# Side-chain changes in a minibinder against a cyanobacterial MpsC domain protein

The starting design is an 81-residue minibinder that lays its second and third helices against a mostly helical patch of its target, a Na+-translocating membrane potential-generating system MpsC domain-containing protein from Cyanobacteriota.

Target sequence: MDTTPSTLLPTAGQIQRHLTQQFQRLYREQLNHATGKITCQLIDDKLLLVIEDSVTKPEQLLVQNGDAALAEQVRADLATALRPQIIQIAEEALDRDVVDILTDATLATGRTGIVIILSAPPDLRPAAKAAQA

Starting design: SRDEFKKILRAVDRAIEKFKGDEHGPFLQLLLKLKDRLKKKIKNGEYDESTVEEFKEARQEFKALMKIWIKIAKKKKKKKQ

This is the structural model for those sequences.
């Protein structure tokens, strides 16, 4: 009874919603860009994100103009520039070190995928049951 | 309107001047492509409101990208020692 009770830990759903909000804020603050839906899933030591409507207007204009190679160069530079803040968001929310980040985007469909590898699975509260024993 | 297109073109030209001469390749090329698109619209007399709104929406994101590239340039100038 005097051990740290699991009720102090977040649920997976709580963490996933928090991370969605933090990544939406990152895009708004750093790129002045409102994303669409962000799907966020924590699976053991992996954090998976899919960001809809993640491609900035300058990138979209390049794609529309047929300059996909230049648009990809811009995308890659932006991903590199945002990486430290992506790491900070994940480490602060999950209380784990980030070991690796894999990121790519499909400019034609406006979607970004991010896989973040953690040093260990985060501590989470188990799903609550309706009745107590 | 024609006046709004010319105002946007002048802003793009000012940004291009800021990045000439140094290796900000992707961003400078982005600005040059944007300038070309605007000049084609002006040549064709296409002063539609949707294009003006597209530009107004894009302007703030262009400014955000410019700040990122300036930070990249500062890191590249950070020499050893």
């Amino acid at each position: 009874m005097d051990t740290t009770p699991s009720t102090l830990l977040p649920t997976a759903g709580q963490i996933q919603r928090h991370l969605t909000q933090q990544f939406q804020r990152l895009y708004r603050e750093q790129l002045n860009h409102a994303t669409g839906k962000i799907t966020c899933q924590l699976i053991d030591d992996k954090l998976l994100l899919v960001i809809e409507d993640s491609v900035t207007k300058p990138e979209q204009l390049l794609v529309q103009n047929g300059d996909a190679a230049l648009a990809e160069q811009v995308r890659a530079d932006l991903a590199t520039a945002l990486r430290p803040q992506i790491i900070q968001i994940a480490e602060e929310a999950l209380d784990r070190d980030v070991v690796d980040i894999l990121t790519d985007a499909t400019l034609a469909t406006g979607r970004t995928g991010i896989v973040i590898i953690l040093s260990a699975p985060p501590d989470l509260r188990p799903a609550a049951k309706a009745a107590q024993a | 309107s024609r006046d709004e297109f010319k105002k946007i073109l002048r802003a793009v030209d000012r940004a291009i001047e800021k990045f000439k001469g140094d290796e900000h390749g992707p961003f400078l090329q982005l600005l040059l492509k944007l300038k070309d698109r605007l000049k084609k619209k002006i040549k064709n007399g296409e002063y539609d409101e949707s294009t003006v709104e597209e530009f107004k929406e894009a302007r703030q994101e262009f400014k955000a990208l410019m700040k990122i590239w300036i930070k990249i340039a500062k890191k590249k100038k950070k020499k050893k020692q």

The binder's Leu30, Phe62, Leu65, Ile68 and Trp69 cover a nonpolar surface formed by target Pro58, Leu62, Val74 and Leu78. Beside it, binder Glu61 hydrogen-bonds to target His33 and the backbone of Lys57, while binder Lys33 and Glu57 form salt bridges with target Asp67 and Lys57, respectively.

All structures and binding effects here are computed, and none has been checked by experiment. Each candidate is made from, and compared with, the best design so far, called the reference.

## 1. Position 26

With threonine in place of Pro26, predicted affinity is higher. Proline rests against target Gln73. Threonine keeps that contact, adds target Val74 and hydrogen-bonds to Asp77, so the gain plausibly comes from offering the carboxylate a donor, which proline lacks. This candidate becomes the reference.

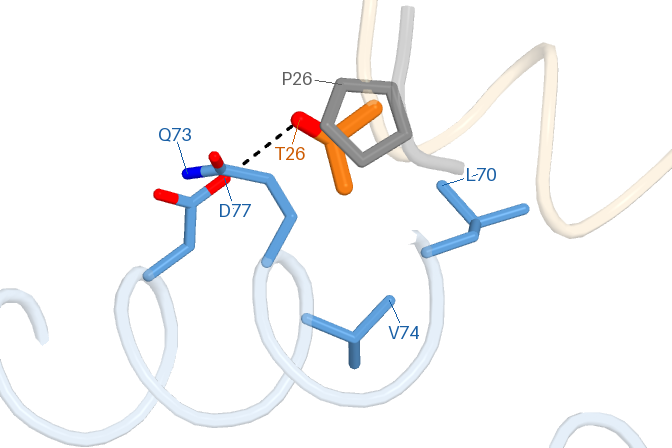
Threonine (orange) in place of Pro26 (gray), with target Leu70, Gln73, Val74 and Asp77 (blue). Throughout, dashed lines are the polar contacts of just the one model drawn; some don't hold up in repeat predictions, and the text doesn't count them.

## 2. Position 37

Isoleucine in place of Arg37 leaves predicted binding essentially unchanged. Both touch target Leu61, but a hydrogen bond to target Gln64 gives way to packing against Asn65, and binder Glu54 gains a salt bridge to target Lys57. These seem to balance, and the reference keeps arginine.

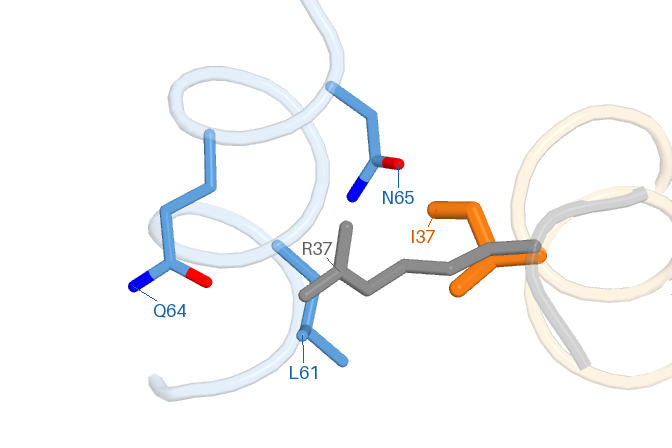
Isoleucine in place of Arg37, with target Leu61, Gln64 and Asn65.

## 3. Positions 33 and 60

The candidate with glutamine in place of Lys33 and asparagine in place of Gln60 is expected to be a weaker binder. Hydrogen bonds form to target Asn65 and Asn32, but the salt bridge to target Asp67 disappears. That loss may outweigh the gains, though the two changes cannot be separated. Neither is kept.

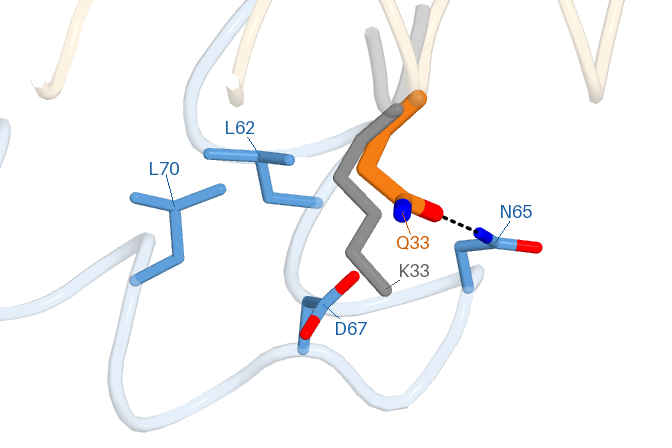
Glutamine in place of Lys33, with target Leu62, Asn65, Asp67 and Leu70.

## 4. Position 64

Asparagine in place of Ala64 is predicted to diminish binding sharply. Alanine sits against target Leu31; asparagine also reaches target Asn32 and hydrogen-bonds to the Gln30 backbone. Meanwhile binder Trp69 loses target Leu78, suggesting that the larger residue disturbs the nonpolar packing nearby.

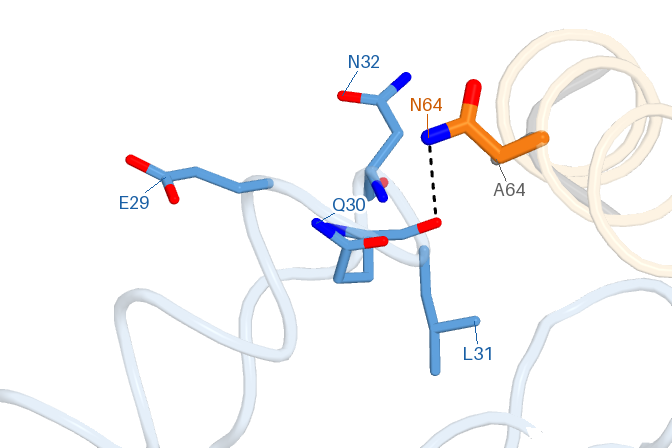
Asparagine in place of Ala64, with target Glu29, Gln30, Leu31 and Asn32.

## 5. Position 64

Serine in place of Ala64 is predicted to be harmless, with no real gain. Like alanine, it simply touches target Leu31, so asparagine's problem was probably size more than polarity. Alanine stays.

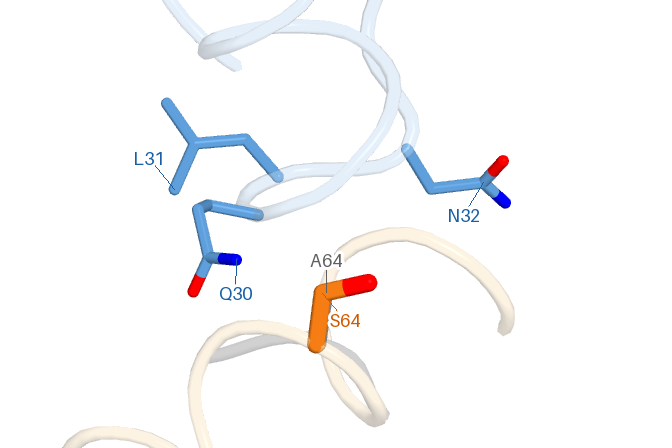
Serine in place of Ala64, with target Gln30, Leu31 and Asn32.

## 6. Position 61

With tyrosine in place of Glu61, predicted affinity is much lower. Glutamate fits against target Thr56 and Pro58 while hydrogen-bonding to His33 and the Lys57 backbone. Tyrosine cannot be placed reliably, so its contacts are unknown, but a bulky ring is unlikely to reproduce the carboxylate's two bonds.

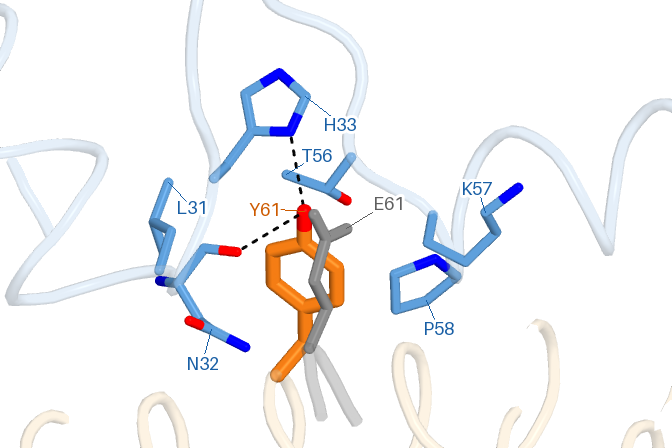
Tyrosine in place of Glu61, with target His33, Thr56, Lys57 and Pro58.

## 7. Position 58

Predicted binding is about the same with leucine in place of Ala58. Alanine only grazes target Lys57, Pro58 and Leu61, whereas leucine settles against the first two. There is apparently room here but little reward for filling it, and alanine remains.

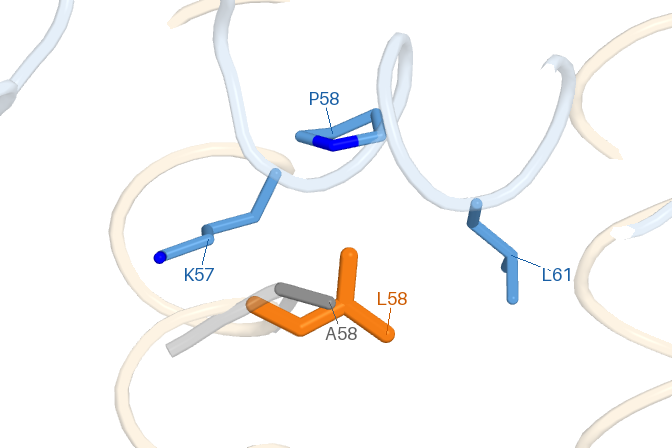
Leucine in place of Ala58, with target Lys57, Pro58 and Leu61.

## 8. Position 55

Tyrosine in place of Phe55 is predicted to be harmful. Neither ring makes a consistent contact with the target in this comparison, so the contacts do not explain the cost of the added hydroxyl.

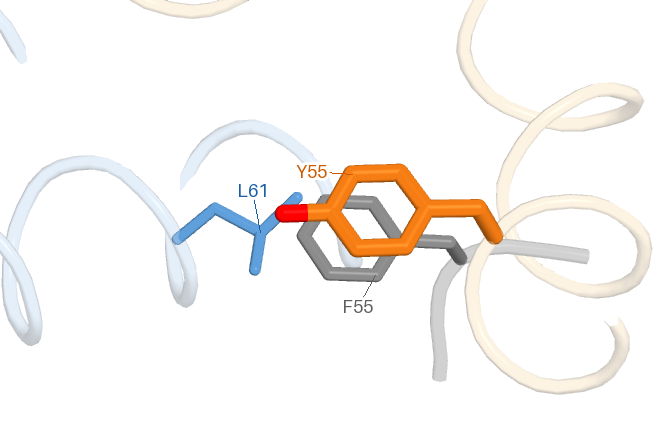
Tyrosine in place of Phe55, with target Leu61.

## 9. Positions 33 and 72

Together, arginine in place of Lys33 and phenylalanine in place of Ile72 reduce predicted binding. Arginine preserves the contact with target Leu62 and the salt bridge to Asp67. Phenylalanine keeps target Ala81 and adds Thr80, while binder Trp69 loses target Val74. That loss may matter, but neither change can be blamed alone.

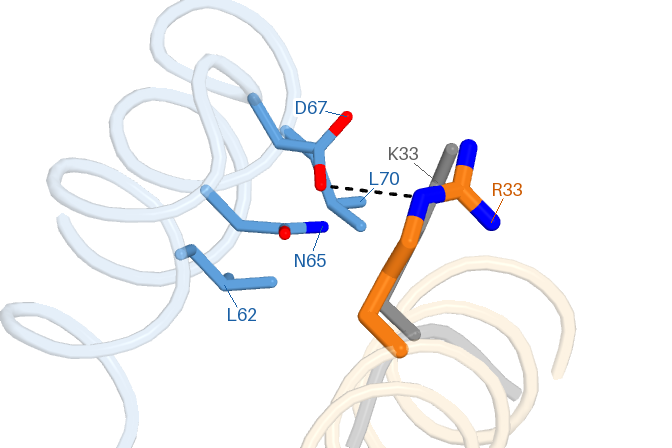
Arginine in place of Lys33, with target Leu62, Asn65, Asp67 and Leu70.

## 10. Position 29

Asparagine in place of Gln29 gives lower predicted affinity. Both lie against target Leu70, so the contacts offer no clear cause. Being one methylene shorter, asparagine may cover the leucine less well.

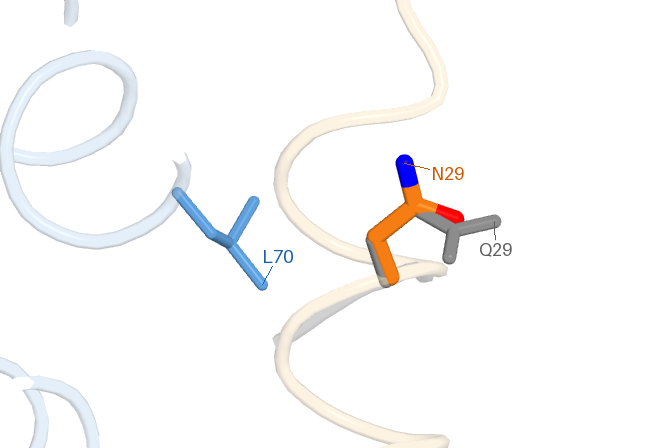
Asparagine in place of Gln29, with target Leu70.

## 11. Positions 37 and 58

With threonine in place of Arg37 and methionine in place of Ala58, predicted binding is effectively unchanged. Threonine keeps target Leu61 but gives up the hydrogen bond to Gln64, while methionine makes fuller contact with target Lys57, Pro58 and Leu61. The changes may cancel or each be neutral, and the reference stands.

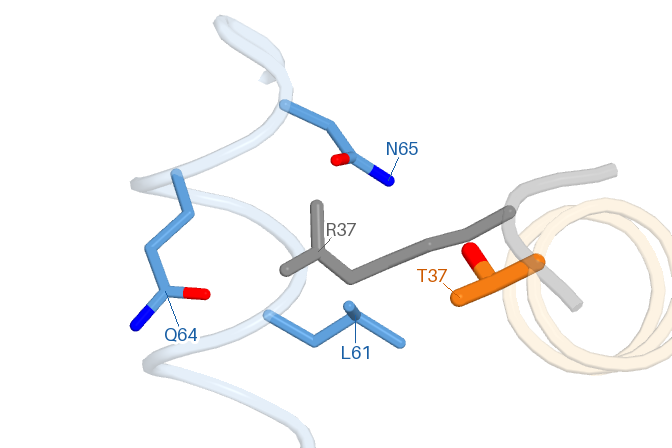
Threonine in place of Arg37, with target Leu61, Gln64 and Asn65.

## 12. Position 68

The candidate carrying methionine in place of Ile68 is expected to be a far weaker binder. Isoleucine meets target Leu78, whereas methionine lies against target Leu31 and Ala81. Both are nonpolar, which suggests that isoleucine's compact, branched shape is what suits this spot.

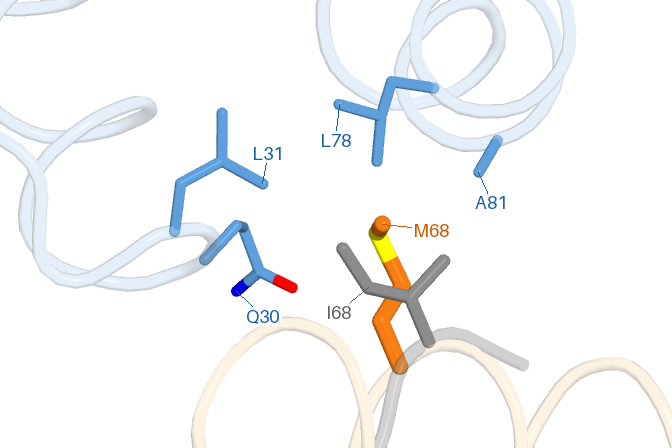
Methionine in place of Ile68, with target Gln30, Leu31, Leu78 and Ala81.

## 13. Position 37

Glutamate in place of Arg37 is predicted to diminish binding. It loses target Leu61 and Gln64 and only brushes Asn65. Isoleucine and threonine also give up the Gln64 bond without a net penalty, so the lost packing or the negative charge is the likelier cause.

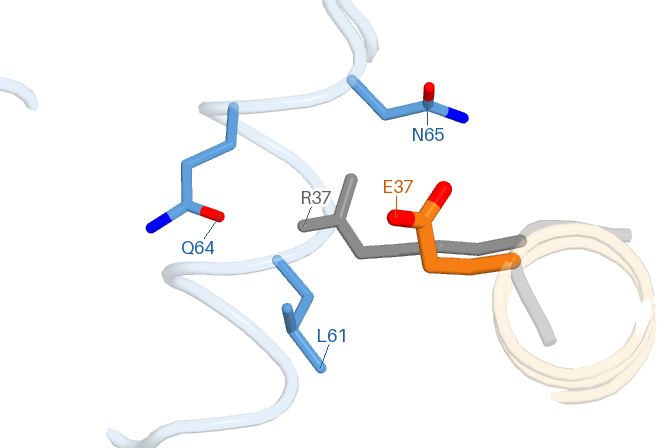
Glutamate in place of Arg37, with target Leu61, Gln64 and Asn65.

## 14. Position 65

Methionine in place of Leu65 is predicted to boost binding. It retains target Pro58 and Leu78 and also reaches Thr56, perhaps because its longer, flexible chain follows the surface better. Among other shifts, binder Glu54 gains a salt bridge to target Lys57, and binder Ile68 leaves target Leu78. The new reference carries Thr26 and Met65.

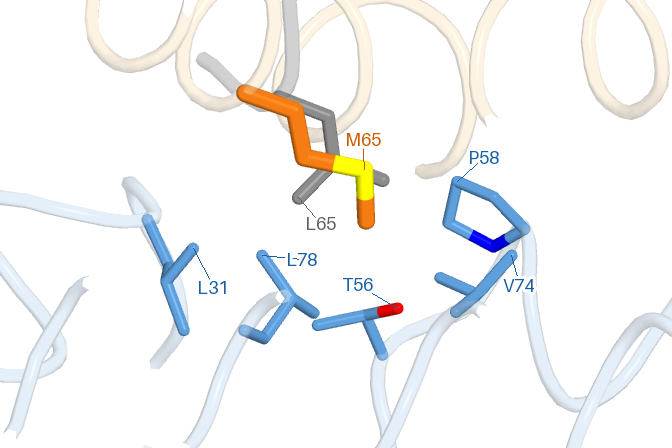
Methionine in place of Leu65, with target Leu31, Thr56, Pro58, Val74 and Leu78.

## 15. Position 34

Predicted binding is reduced with tyrosine in place of Leu34. Both touch target Leu61, but binder Phe55 now loses that residue and binder Glu54 loses its salt bridge. Despite some new contacts elsewhere, the larger, more polar side chain seems to unsettle its neighbors.

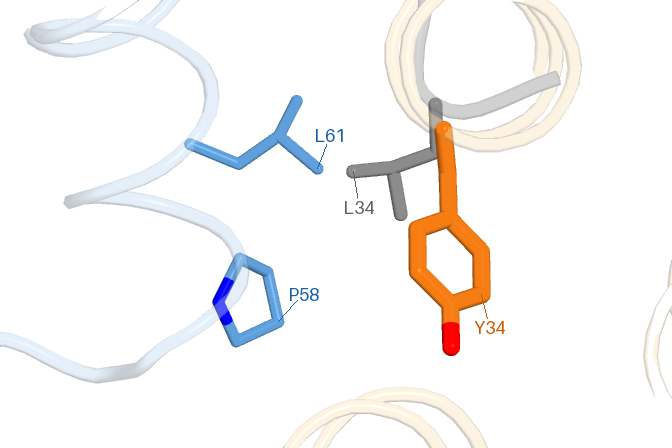
Tyrosine in place of Leu34, with target Pro58 and Leu61.

## 16. Position 29

Lysine in place of Gln29 is predicted to be harmless. It lies against target Leu70 as glutamine does, consistent with length mattering more than charge here. With nothing gained, the reference keeps glutamine.

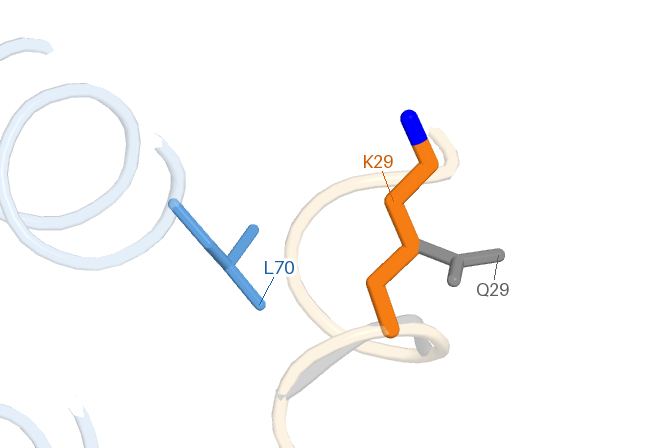
Lysine in place of Gln29, with target Leu70.

## 17. Position 34

With asparagine in place of Leu34, predicted affinity is lower. Leucine's packing against target Leu61 dwindles to glancing contact with Leu61 and Leu62, and binder Glu54 again loses its salt bridge. Taken with tyrosine, this suggests a preference for a medium-sized aliphatic residue.

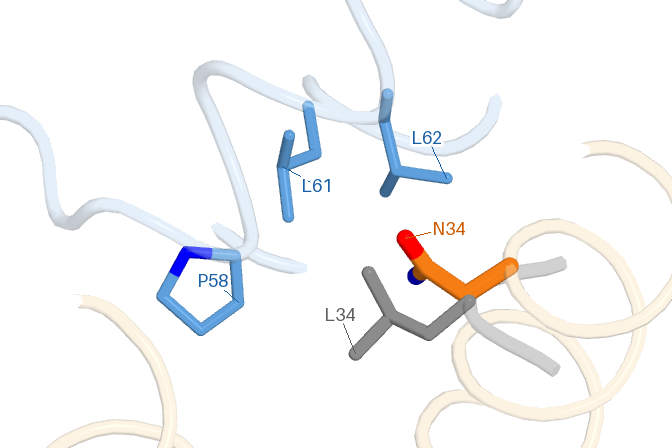
Asparagine in place of Leu34, with target Pro58, Leu61 and Leu62.

## 18. Positions 29 and 37

Combining arginine in place of Gln29 with isoleucine in place of Arg37 improves predicted binding. Arginine keeps target Leu70 and adds a hydrogen bond to Gln73. Isoleucine trades hydrogen bonds to target Gln64 and the Leu61 backbone for packing against Leu61 and Asn65, and binder Lys33 loses its salt bridge to target Asp67. Isoleucine alone was neutral on an earlier reference, which hints at a role for arginine, but only the pair is tested here. Both are kept.

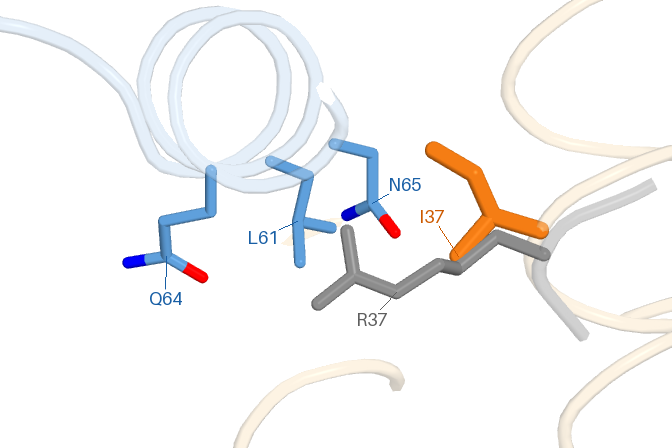
Isoleucine in place of Arg37, with target Leu61, Gln64 and Asn65.

## The resulting design

Candidate 18 is the best overall. It differs from the start by Thr26, Arg29, Ile37 and Met65, has a confidently modeled interface, and is expected to be a much stronger binder.

Final design: SRDEFKKILRAVDRAIEKFKGDEHGTFLRLLLKLKDILKKKIKNGEYDESTVEEFKEARQEFKAMMKIWIKIAKKKKKKKQ

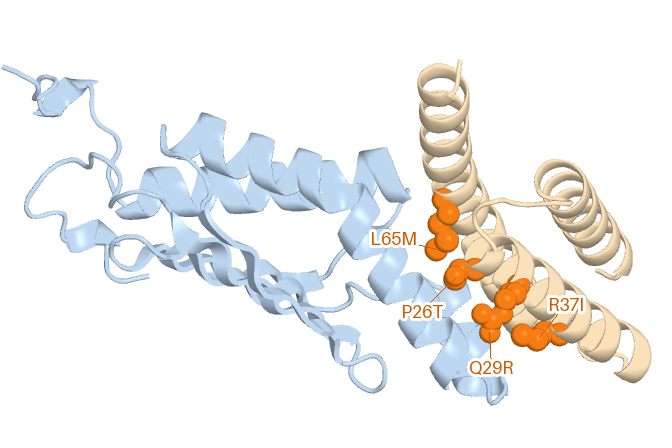
The whole final complex, with the target pale blue, the binder pale orange and the side chains that differ from the start as orange spheres.

## What this target wants from a binder

The predictions favor a well-fitted nonpolar center over target Pro58, Leu61, Leu62, Val74 and Leu78. Binder Leu30, Leu34, Met65 and Trp69 supply much of it, with methionine preferred to leucine at 65. Nearby, isoleucine is strongly preferred to methionine at 68, and position 64 does best with a small residue against target Leu31.

Around that center, they favor well-placed hydrogen bonds: binder Glu61 to target His33 and the Lys57 backbone, and binder Thr26 to target Asp77. Binder position 29 suits a long side chain over target Leu70, with arginine favored when paired with Ile37. Position 58 tolerates larger nonpolar residues, and 37 accepts several that stay in touch with target Leu61.

The binder changes predicted to be most harmful are tyrosine at 61, asparagine at 64 and methionine at 68. Also disfavored are asparagine at 29, tyrosine or asparagine at 34, glutamate at 37, tyrosine at 55 and both paired changes involving Lys33. Extra contacts alone do not ensure higher predicted affinity, so a new side chain is best judged together with what its neighbors gain or lose.